# A minibinder against the helical face of CheA

The binder covered a largely helical face of the chemotaxis protein CheA from Enterobacterales, a hydrophobic strip edged with acidic residues and ending at a proline-bearing loop. The 94-residue starting design laid its first helix along the strip, with its second helix alongside.

Target: MSMDISDFYQTFFDEADELLADMEQHLLVLQPEAPDAEQLNAIFRAAHSIKGGAGTFGFSVLQETTHLMENLLDEARRGEMQLKHRHYQSVFGNEGHHARTARRL

Starting binder: PSPVEQRQYKLAQRLGDLIQRVVLILVLNGVTAESIEARAAQKGITMTANVNVEVEEEDDEDEEEIEYEAEADPEVDGNEVTITIKIKIRRKKN

In silico complex, binder last:
């Protein structure tokens, strides 16, 4: 009749496990040099769902870890990635500097 | 540590492994290590993220195949999570 609080925790953990598996799959098949926006959005939504549940149950470590994930995914979703492979090569450039300078960074 | 707390920490560790893939994506798409570190620290998070990016350019060959290795080392210590991410990028003929 009445449910134990541990049953609610178990349901959350089962859902979080599925959401993590979804994120793992998206990141496994994603091409990191040219990430697909829809896959990034799917990963973000899964992380957001885990964060919400973790917050509801007071799982602070998990909540803060998913918050970090969201922050980094926001960077990937913003316009900072509008310069693609071309900008990457320019940053590691072949002109004017040797590998020693790049090591400093 | 209770079984519930252990489960939470294991999920956080799995997330840490995935975070290294997101950091790799950012690096390969031109986001600096400084910007990544600033973003990781911005939201009043009680966790510490250490991002270390090493770029090695071995030669001047015309072929530009990029190989990379990425490691994430998420550790949970009490109420703090430390995630150390090392990304090594090397140009190689293949």
């Amino acid at each position: 009749m009445s449910m134990d609080i541990s049953d609610f925790y178990q349901t959350f953990f089962d859902e979080a496990d599925e959401l993590l598996a979804d994120m793992e799959q998206h990141l496994l098949v994603l091409q990191p040099e040219a990430p697909d926006a829809e896959q990034l959005n799917a990963i973000f939504r899964a992380a957001h769902s885990i964060k919400g549940g973790a917050g509801t149950f007071g799982f602070s470590v998990l909540q803060e870890t998913t918050h970090l994930m969201e922050n980094l995914l926001d960077e990937a979703r913003r316009g900072e990635m509008q310069l693609k492979h071309r900008h990457y090569q320019s940053v590691f450039g072949n002109e004017g500097h040797h590998a020693r300078t790049a090591r400093r960074l | 540590p209770s079984p519930v707390e252990q489960r939470q920490y294991k999920l956080a560790q799995r997330l840490g492994d995935l975070i290294q893939r997101v950091v790799l994506i950012l690096v390969l798409n031109g986001v600096t290590a400084e910007s990544i570190e600033a973003r990781a620290a911005q939201k009043g998070i009680t966790m510490t993220a250490n991002v270390n990016v090493e770029v090695e350019e071995e030669d001047d060959e015309d072929e530009e195949e990029i190989e990379y290795e990425a490691e994430a080392d998420p550790e949970v210590d009490g109420n703090e999570v430390t995630i150390t991410i090392k990304i090594k990028i090397r140009r190689k003929k293949n």

All structures and outcomes here were computed, not measured. Each candidate was made from the parent sequence, the best design so far. Mutated residues are the binder's, and their contact partners the target's.

## A40M/I45V/E57H

Ala40 in the second helix grazed target Leu68, loop residue Ile45 lay against His67 and Leu68, and Glu57 had no steady partner. With these mutations, predicted binding stayed put, and the parent was kept. Met40 reached Leu68 and Leu72, perhaps offsetting the contacts Val45 lost.

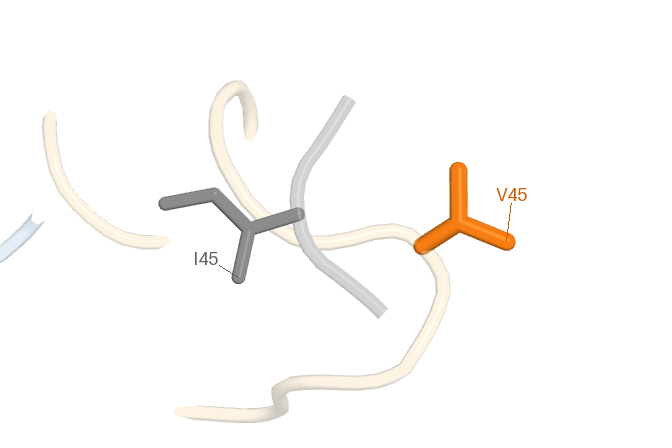
I45V, old binder overlaid on the new pose, with the old side chain gray and the new orange; target residues, otherwise blue, are too distant to appear. Here and below, any dashes link polar atoms that lie close in one sampled model; the discussion ignores those that don't recur across predictions.

## R14Y/I25F/K43T

In the first helix, Arg14 paired with target Asp17 and Glu24, and Ile25 touched Leu30, Pro32 and Pro35; in the second, Lys43 touched Asn71. This candidate was expected to bind more avidly and became the parent sequence. Tyr14 lay on Leu20 and hydrogen-bonded to Glu24, Phe25 added Ala76, and Thr43 met His67 and Leu68. Extra burial may have helped, though no mutation was isolated.

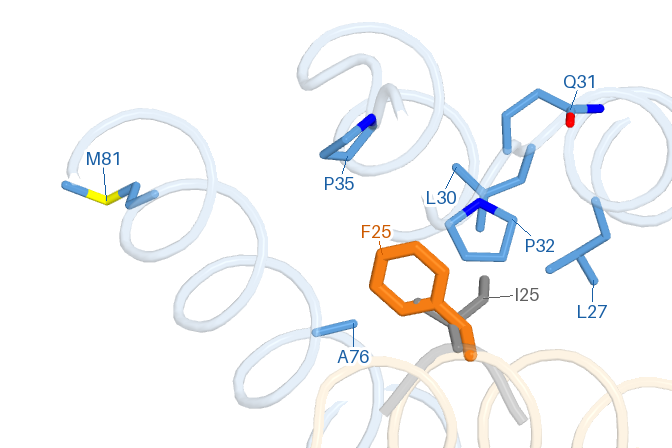
I25F among target Leu30, Pro32, Pro35 and Ala76.

## L15I/R21K/T43S

Leu15, midway along the first helix, sat among target Leu20, Met23, Thr65, Thr66 and Met69; Arg21 touched Leu27, and Thr43 His67 and Leu68. Predicted affinity decreased sharply. The binder shifted: Lys21 gained neighbours, but Ile15 touched only Leu62 and Ser43 grazed Leu68. Beta-branched isoleucine probably fitted leucine's pocket poorly.

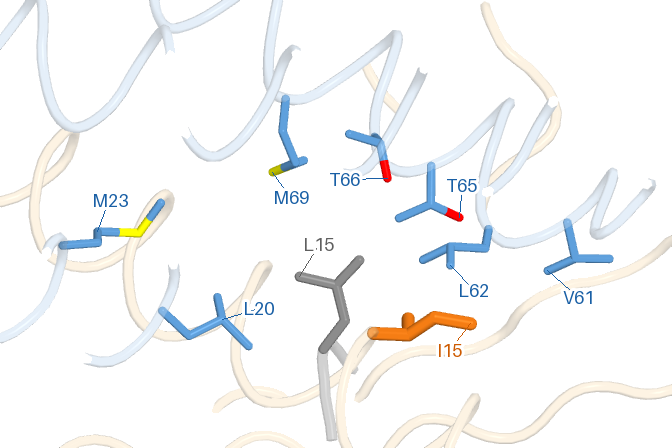
L15I among target Leu20, Met23, Leu62 and Thr65.

## R7E/L11P/L26H

Along the first helix, Arg7 touched target Phe13 and paired with Asp17, Leu11 met Phe13, Leu20 and Leu62, and Leu26 met Leu72, Glu75 and Ala76. The computed consequence was a large loss in complex formation. No reliable pose emerged, but proline could have broken the helix, and Glu7 could have repelled Asp17.

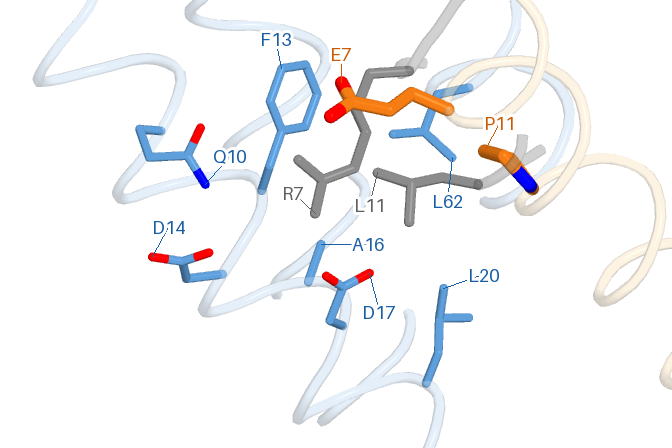
L11P and R7E overlaid on the parent's pose, near target Phe13, Asp17 and Leu20.

## V4A/R7S/I36P

Val4 rested on target Tyr9, Phe13 and Phe59, Arg7 paired with Asp17, and second-helix Ile36 brushed Leu72. This variant's modelled affinity was far lower than the parent's. In a shifted pose, Ala4 kept its partners but Ser7 lacked the salt bridge. That loss, or helix distortion by Pro36, may have been responsible.

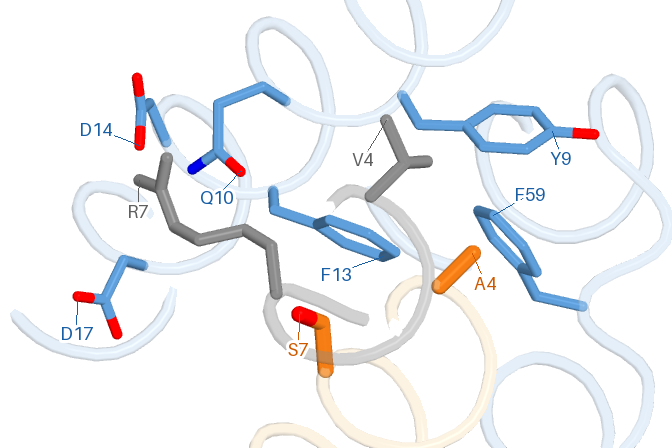
V4A and R7S beside target Tyr9, Phe13, Asp17 and Phe59.

## R7H/T43S

Arg7 spanned target Phe13 and Asp17, while Thr43 touched His67 and Leu68. With both replaced, predicted binding went down steeply. The binder moved, and although both positions kept their packing partners, His7 did not pair with Asp17, suggesting that arginine's reach and charge mattered.

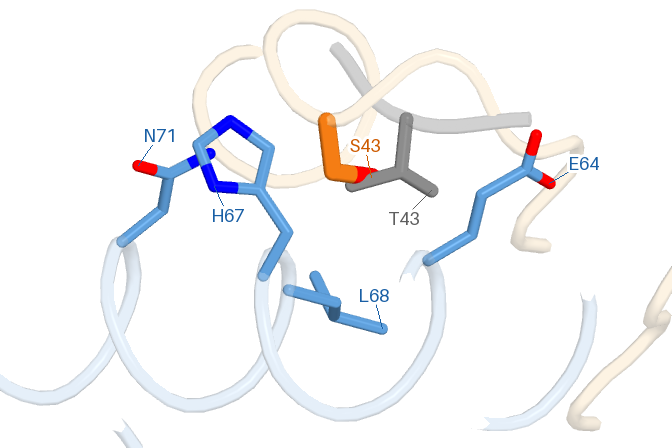
T43S beside target His67 and Leu68.

## L11A/F25E/I45M

Leu11 met target Phe13, Leu20 and Leu62, Phe25 covered the Pro32 loop, and Ile45 touched Glu64, Thr65 and Leu68. The candidate was expected to bind far less avidly. It could not be placed with confidence; shrinking one hydrophobic anchor and charging another were plausible causes.

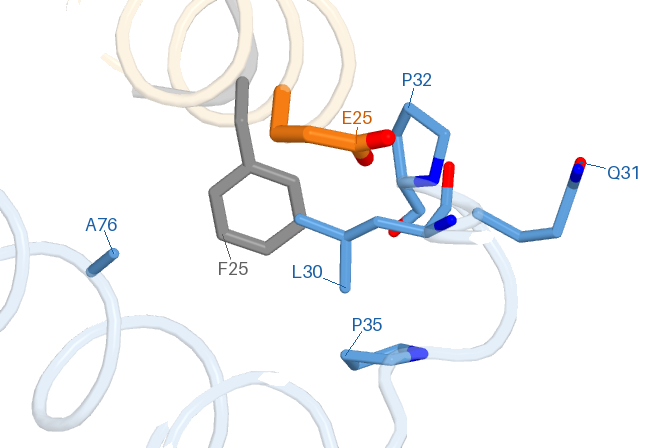
F25E overlaid on the parent's pose, near target Leu30, Pro32 and Pro35.

## L15T/T43Y

Leu15 filled the pocket around target Met23 and Met69, and Thr43 touched His67 and Leu68. Computed affinity decreased greatly. Tyr43 added a hydrogen bond to Asn71, but the binder shifted and Thr15 reached only Leu62 and Thr65. Small, polar threonine probably left the pocket underfilled.

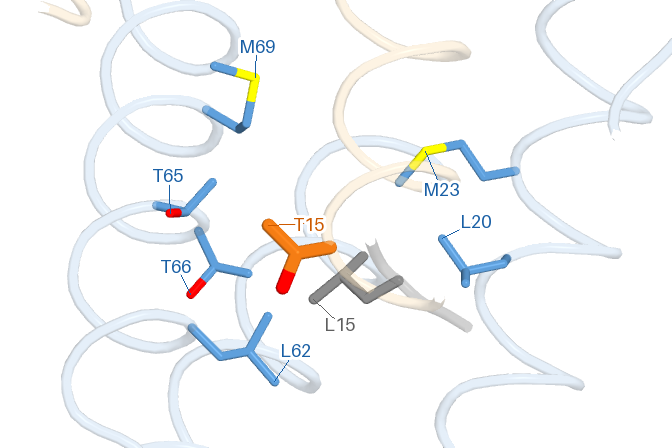
L15T among target Met23, Leu62, Thr65 and Met69.

## R21E/N29V/V81F

First-helix Arg21 and Asn29 touched target Leu27 and Leu83 respectively, and third-strand Val81 touched Val61. The predicted result was a loss in complex formation. Glu21 paired with Arg104, Val29 added Pro32 and Met81, and Phe81 kept Val61. The pose moved, but these contacts did not explain the decline.

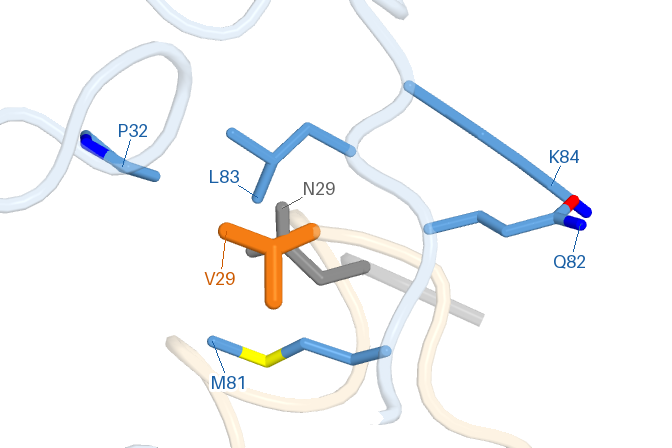
N29V, old binder overlaid on the new pose, near target Pro32, Met81 and Leu83.

## R7A/R21A

Arg7 engaged target Phe13 and Asp17, and Arg21 leaned on Leu27. Modelled affinity was far lower than the parent's. The binder slid, bringing Ala7 against Tyr9, Phe13 and Phe57, and Ala21 against Met23. The long side chains may have held the helix in register.

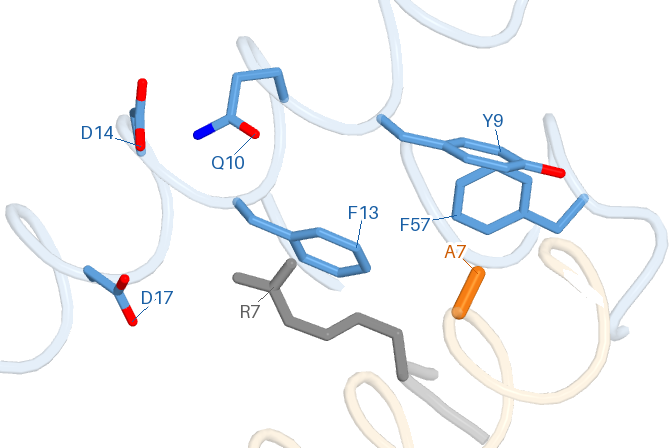
R7A near target Tyr9, Phe13, Asp17 and Phe57.

## R7A/Y9R

Arg7 paired with target Asp17, and the binder's nearby Tyr9 touched target Val61. With these mutations, predicted binding fell a long way. Ala7 met only aromatic residues, Arg9 found no steady partner, and binder Gln8 lost hydrogen bonds to the target backbone as the pose shifted. The missing salt bridge was again a likely contributor.

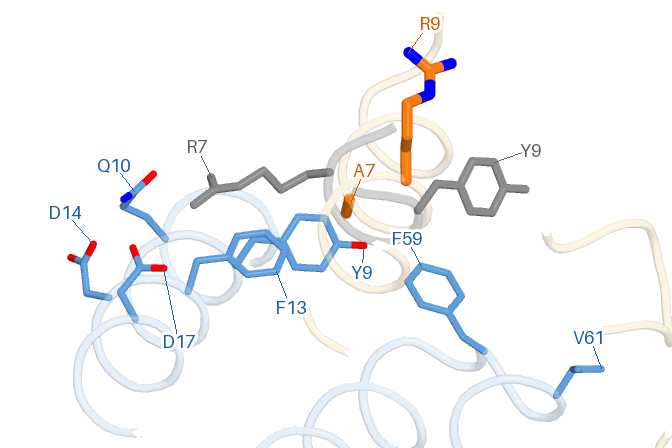
R7A and Y9R near target Phe13, Asp17 and Val61.

## Q13E/T43Y

First-helix Gln13 made no lasting contact, while Thr43 touched target His67 and Leu68. This candidate was expected to bind more avidly and became the parent sequence. Tyr43 kept both partners and also packed against and hydrogen-bonded to Asn71. Glu13 stayed clear of the target, so tyrosine was the likelier, though unproven, cause. This also pointed to L15T as the liability in L15T/T43Y.

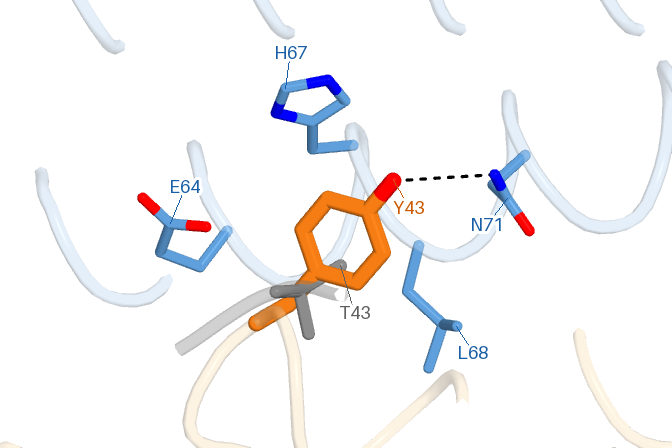
T43Y beside target His67, Leu68 and Asn71.

## F25E/Y43N

Phe25 lay on target Pro32, Pro35 and Ala76, and Tyr43 on His67, Leu68 and Asn71. Predicted affinity decreased sharply. There was no trustworthy pose to inspect, but burying glutamate against a nonpolar loop would be costly, and asparagine lacked tyrosine's broad ring.

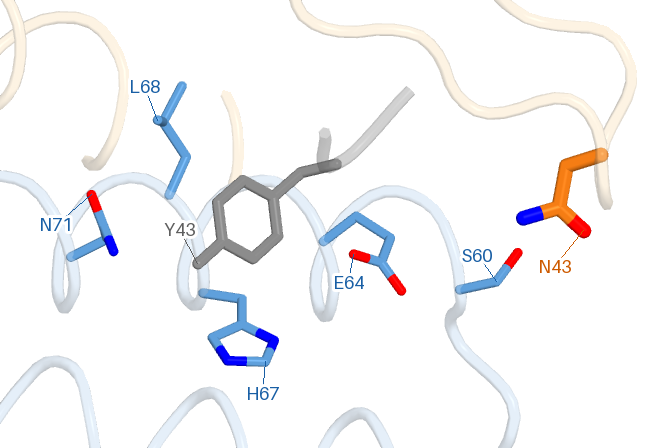
Y43N overlaid on the parent's pose, near target His67, Leu68 and Asn71.

## A12L/L15I/R39I/Y43S

Ala12 touched target Leu62 and Leu15 filled its pocket; in the second helix, Arg39 paired with Glu75 and, like Tyr43, hydrogen-bonded to Asn71. The computed consequence was a large loss in binding. In a displaced pose, Leu12 and Ile39 found new packing and Ser43 still bonded to Asn71, but Ile15 kept only Leu20 and Thr65. Poor pocket filling was again a suspect.

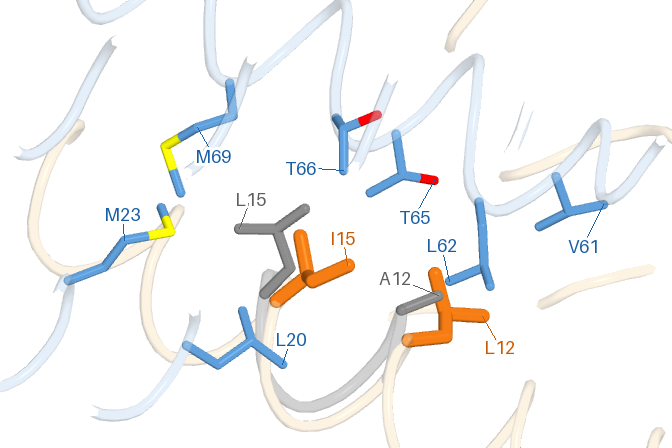
L15I and A12L among target Leu20, Val61, Leu62 and Thr65.

## V23I/F25I/L28M/R91K

Phe25 and Leu28 shared target Pro32, while Val23 grazed Leu72 and third-strand Arg91 grazed Thr101. Modelled affinity was similar, so the parent was kept. Ile23 still grazed Leu72, Ile25 lost Ala76, Met28 added Glu33, and Lys91 had no steady partner. The loop seemed to accept either aliphatic or aromatic cover.

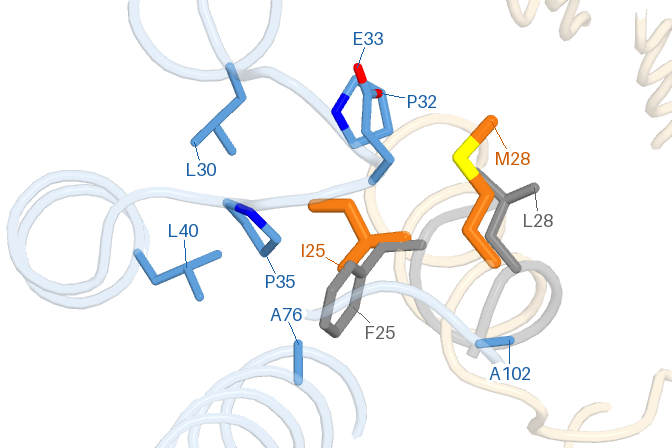
F25I and L28M beside target Pro32, Glu33 and Pro35.

## R39H/A40L/I66T

Arg39 engaged target Asn71 and Glu75, Ala40 touched Leu68, and second-strand Ile66 brushed Arg100 and Thr101. With these mutations, predicted binding dropped steeply. His39 kept Asn71 but lost Glu75, Leu40 added Leu72, and Thr66 made no steady contact. The pose shifted and binder Ile45 left Thr65 and Leu68; these losses may have outweighed the added packing.

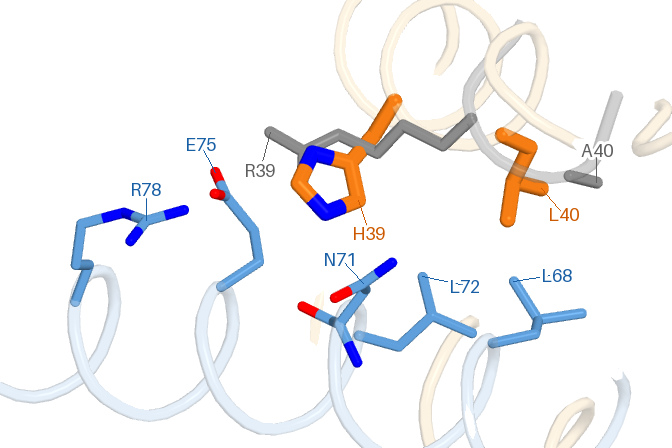
R39H and A40L near target Leu68, Asn71, Leu72 and Glu75.

## L24T/Y43A

First-helix Leu24 had no steady partner, whereas Tyr43 engaged target His67, Leu68 and Asn71. The candidate was expected to bind far less avidly. The binder moved and Ala43 fell short of Asn71. Losing the ring probably hurt, though Thr24, still without a partner, might have weakened the helix.

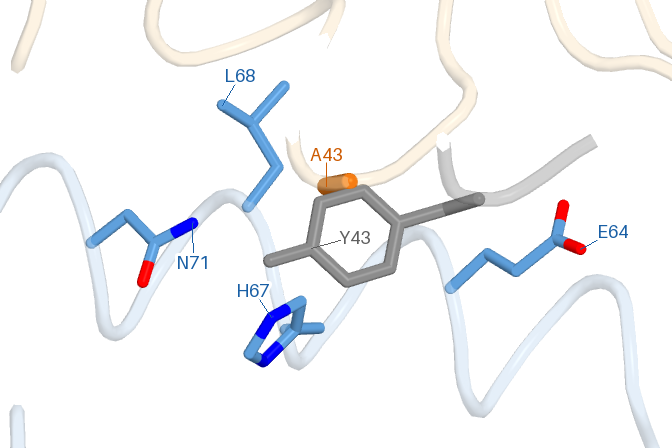
Y43A beside target His67, Leu68 and Asn71.

## F25V/L28E/R39Q/I66V

Phe25 and Leu28 covered the target's Pro32 loop, Arg39 paired with Glu75 but sat near Arg78, and Ile66 brushed Arg100 and Thr101. Predicted affinity increased, and these mutations were kept. Val25 touched Leu30, Pro32 and Pro35, Glu28 touched Pro32 and Glu33, and Val66 had no steady partner. Gln39 hydrogen-bonded to Glu75, possibly relieving repulsion from Arg78, though its share could not be separated.

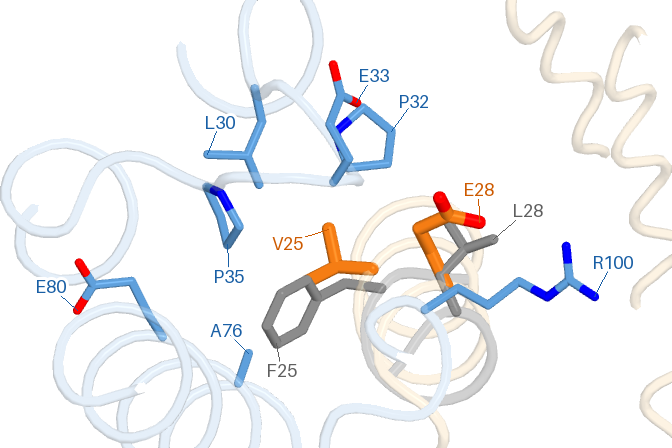
F25V and L28E beside target Leu30, Pro32, Glu33 and Pro35.

## The final design and what CheA wants

The best design carried Q13E/R14Y/I25V/L28E/R39Q/K43Y/I66V. Its interface was confidently modelled, and it was predicted to bind far better than the start.

Final binder: PSPVEQRQYKLAEYLGDLIQRVVLVLVENGVTAESIEAQAAQYGITMTANVNVEVEEEDDEDEEEVEYEAEADPEVDGNEVTITIKIKIRRKKN

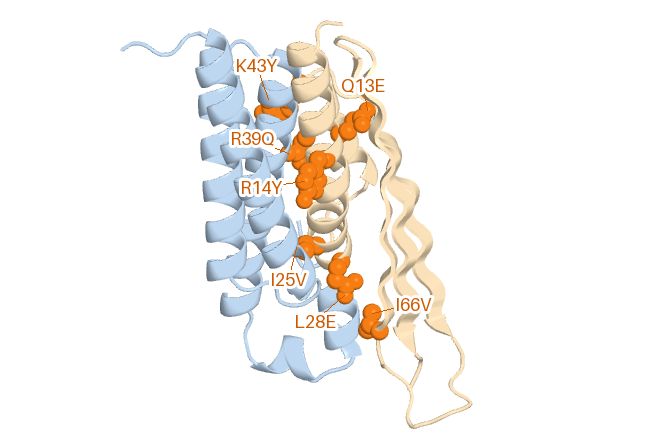
The final complex, with the target pale blue, the binder pale orange and side chains that differ from the start as orange spheres.

The predictions favored a first helix with leucines at binder positions 11 and 15 on the hydrophobic strip, continued by Leu18, Ile19, Val22 and Leu26. At one end, binder Arg7 paired with target Asp17 and binder Gln8 bonded to the target backbone; at the other, position 25 suited a nonpolar residue, not necessarily a large one. On the flanks, they favored tyrosines at 14 and 43 and glutamine at 39, hydrogen-bonding to target Glu24, Asn71 and Glu75 respectively.

They disfavored replacing binder Arg7, beta-branching at 15, glutamate at 25, shrinking Tyr43 and putting proline within the helices. Because mutations always came in groups, each of these preferences remained an inference.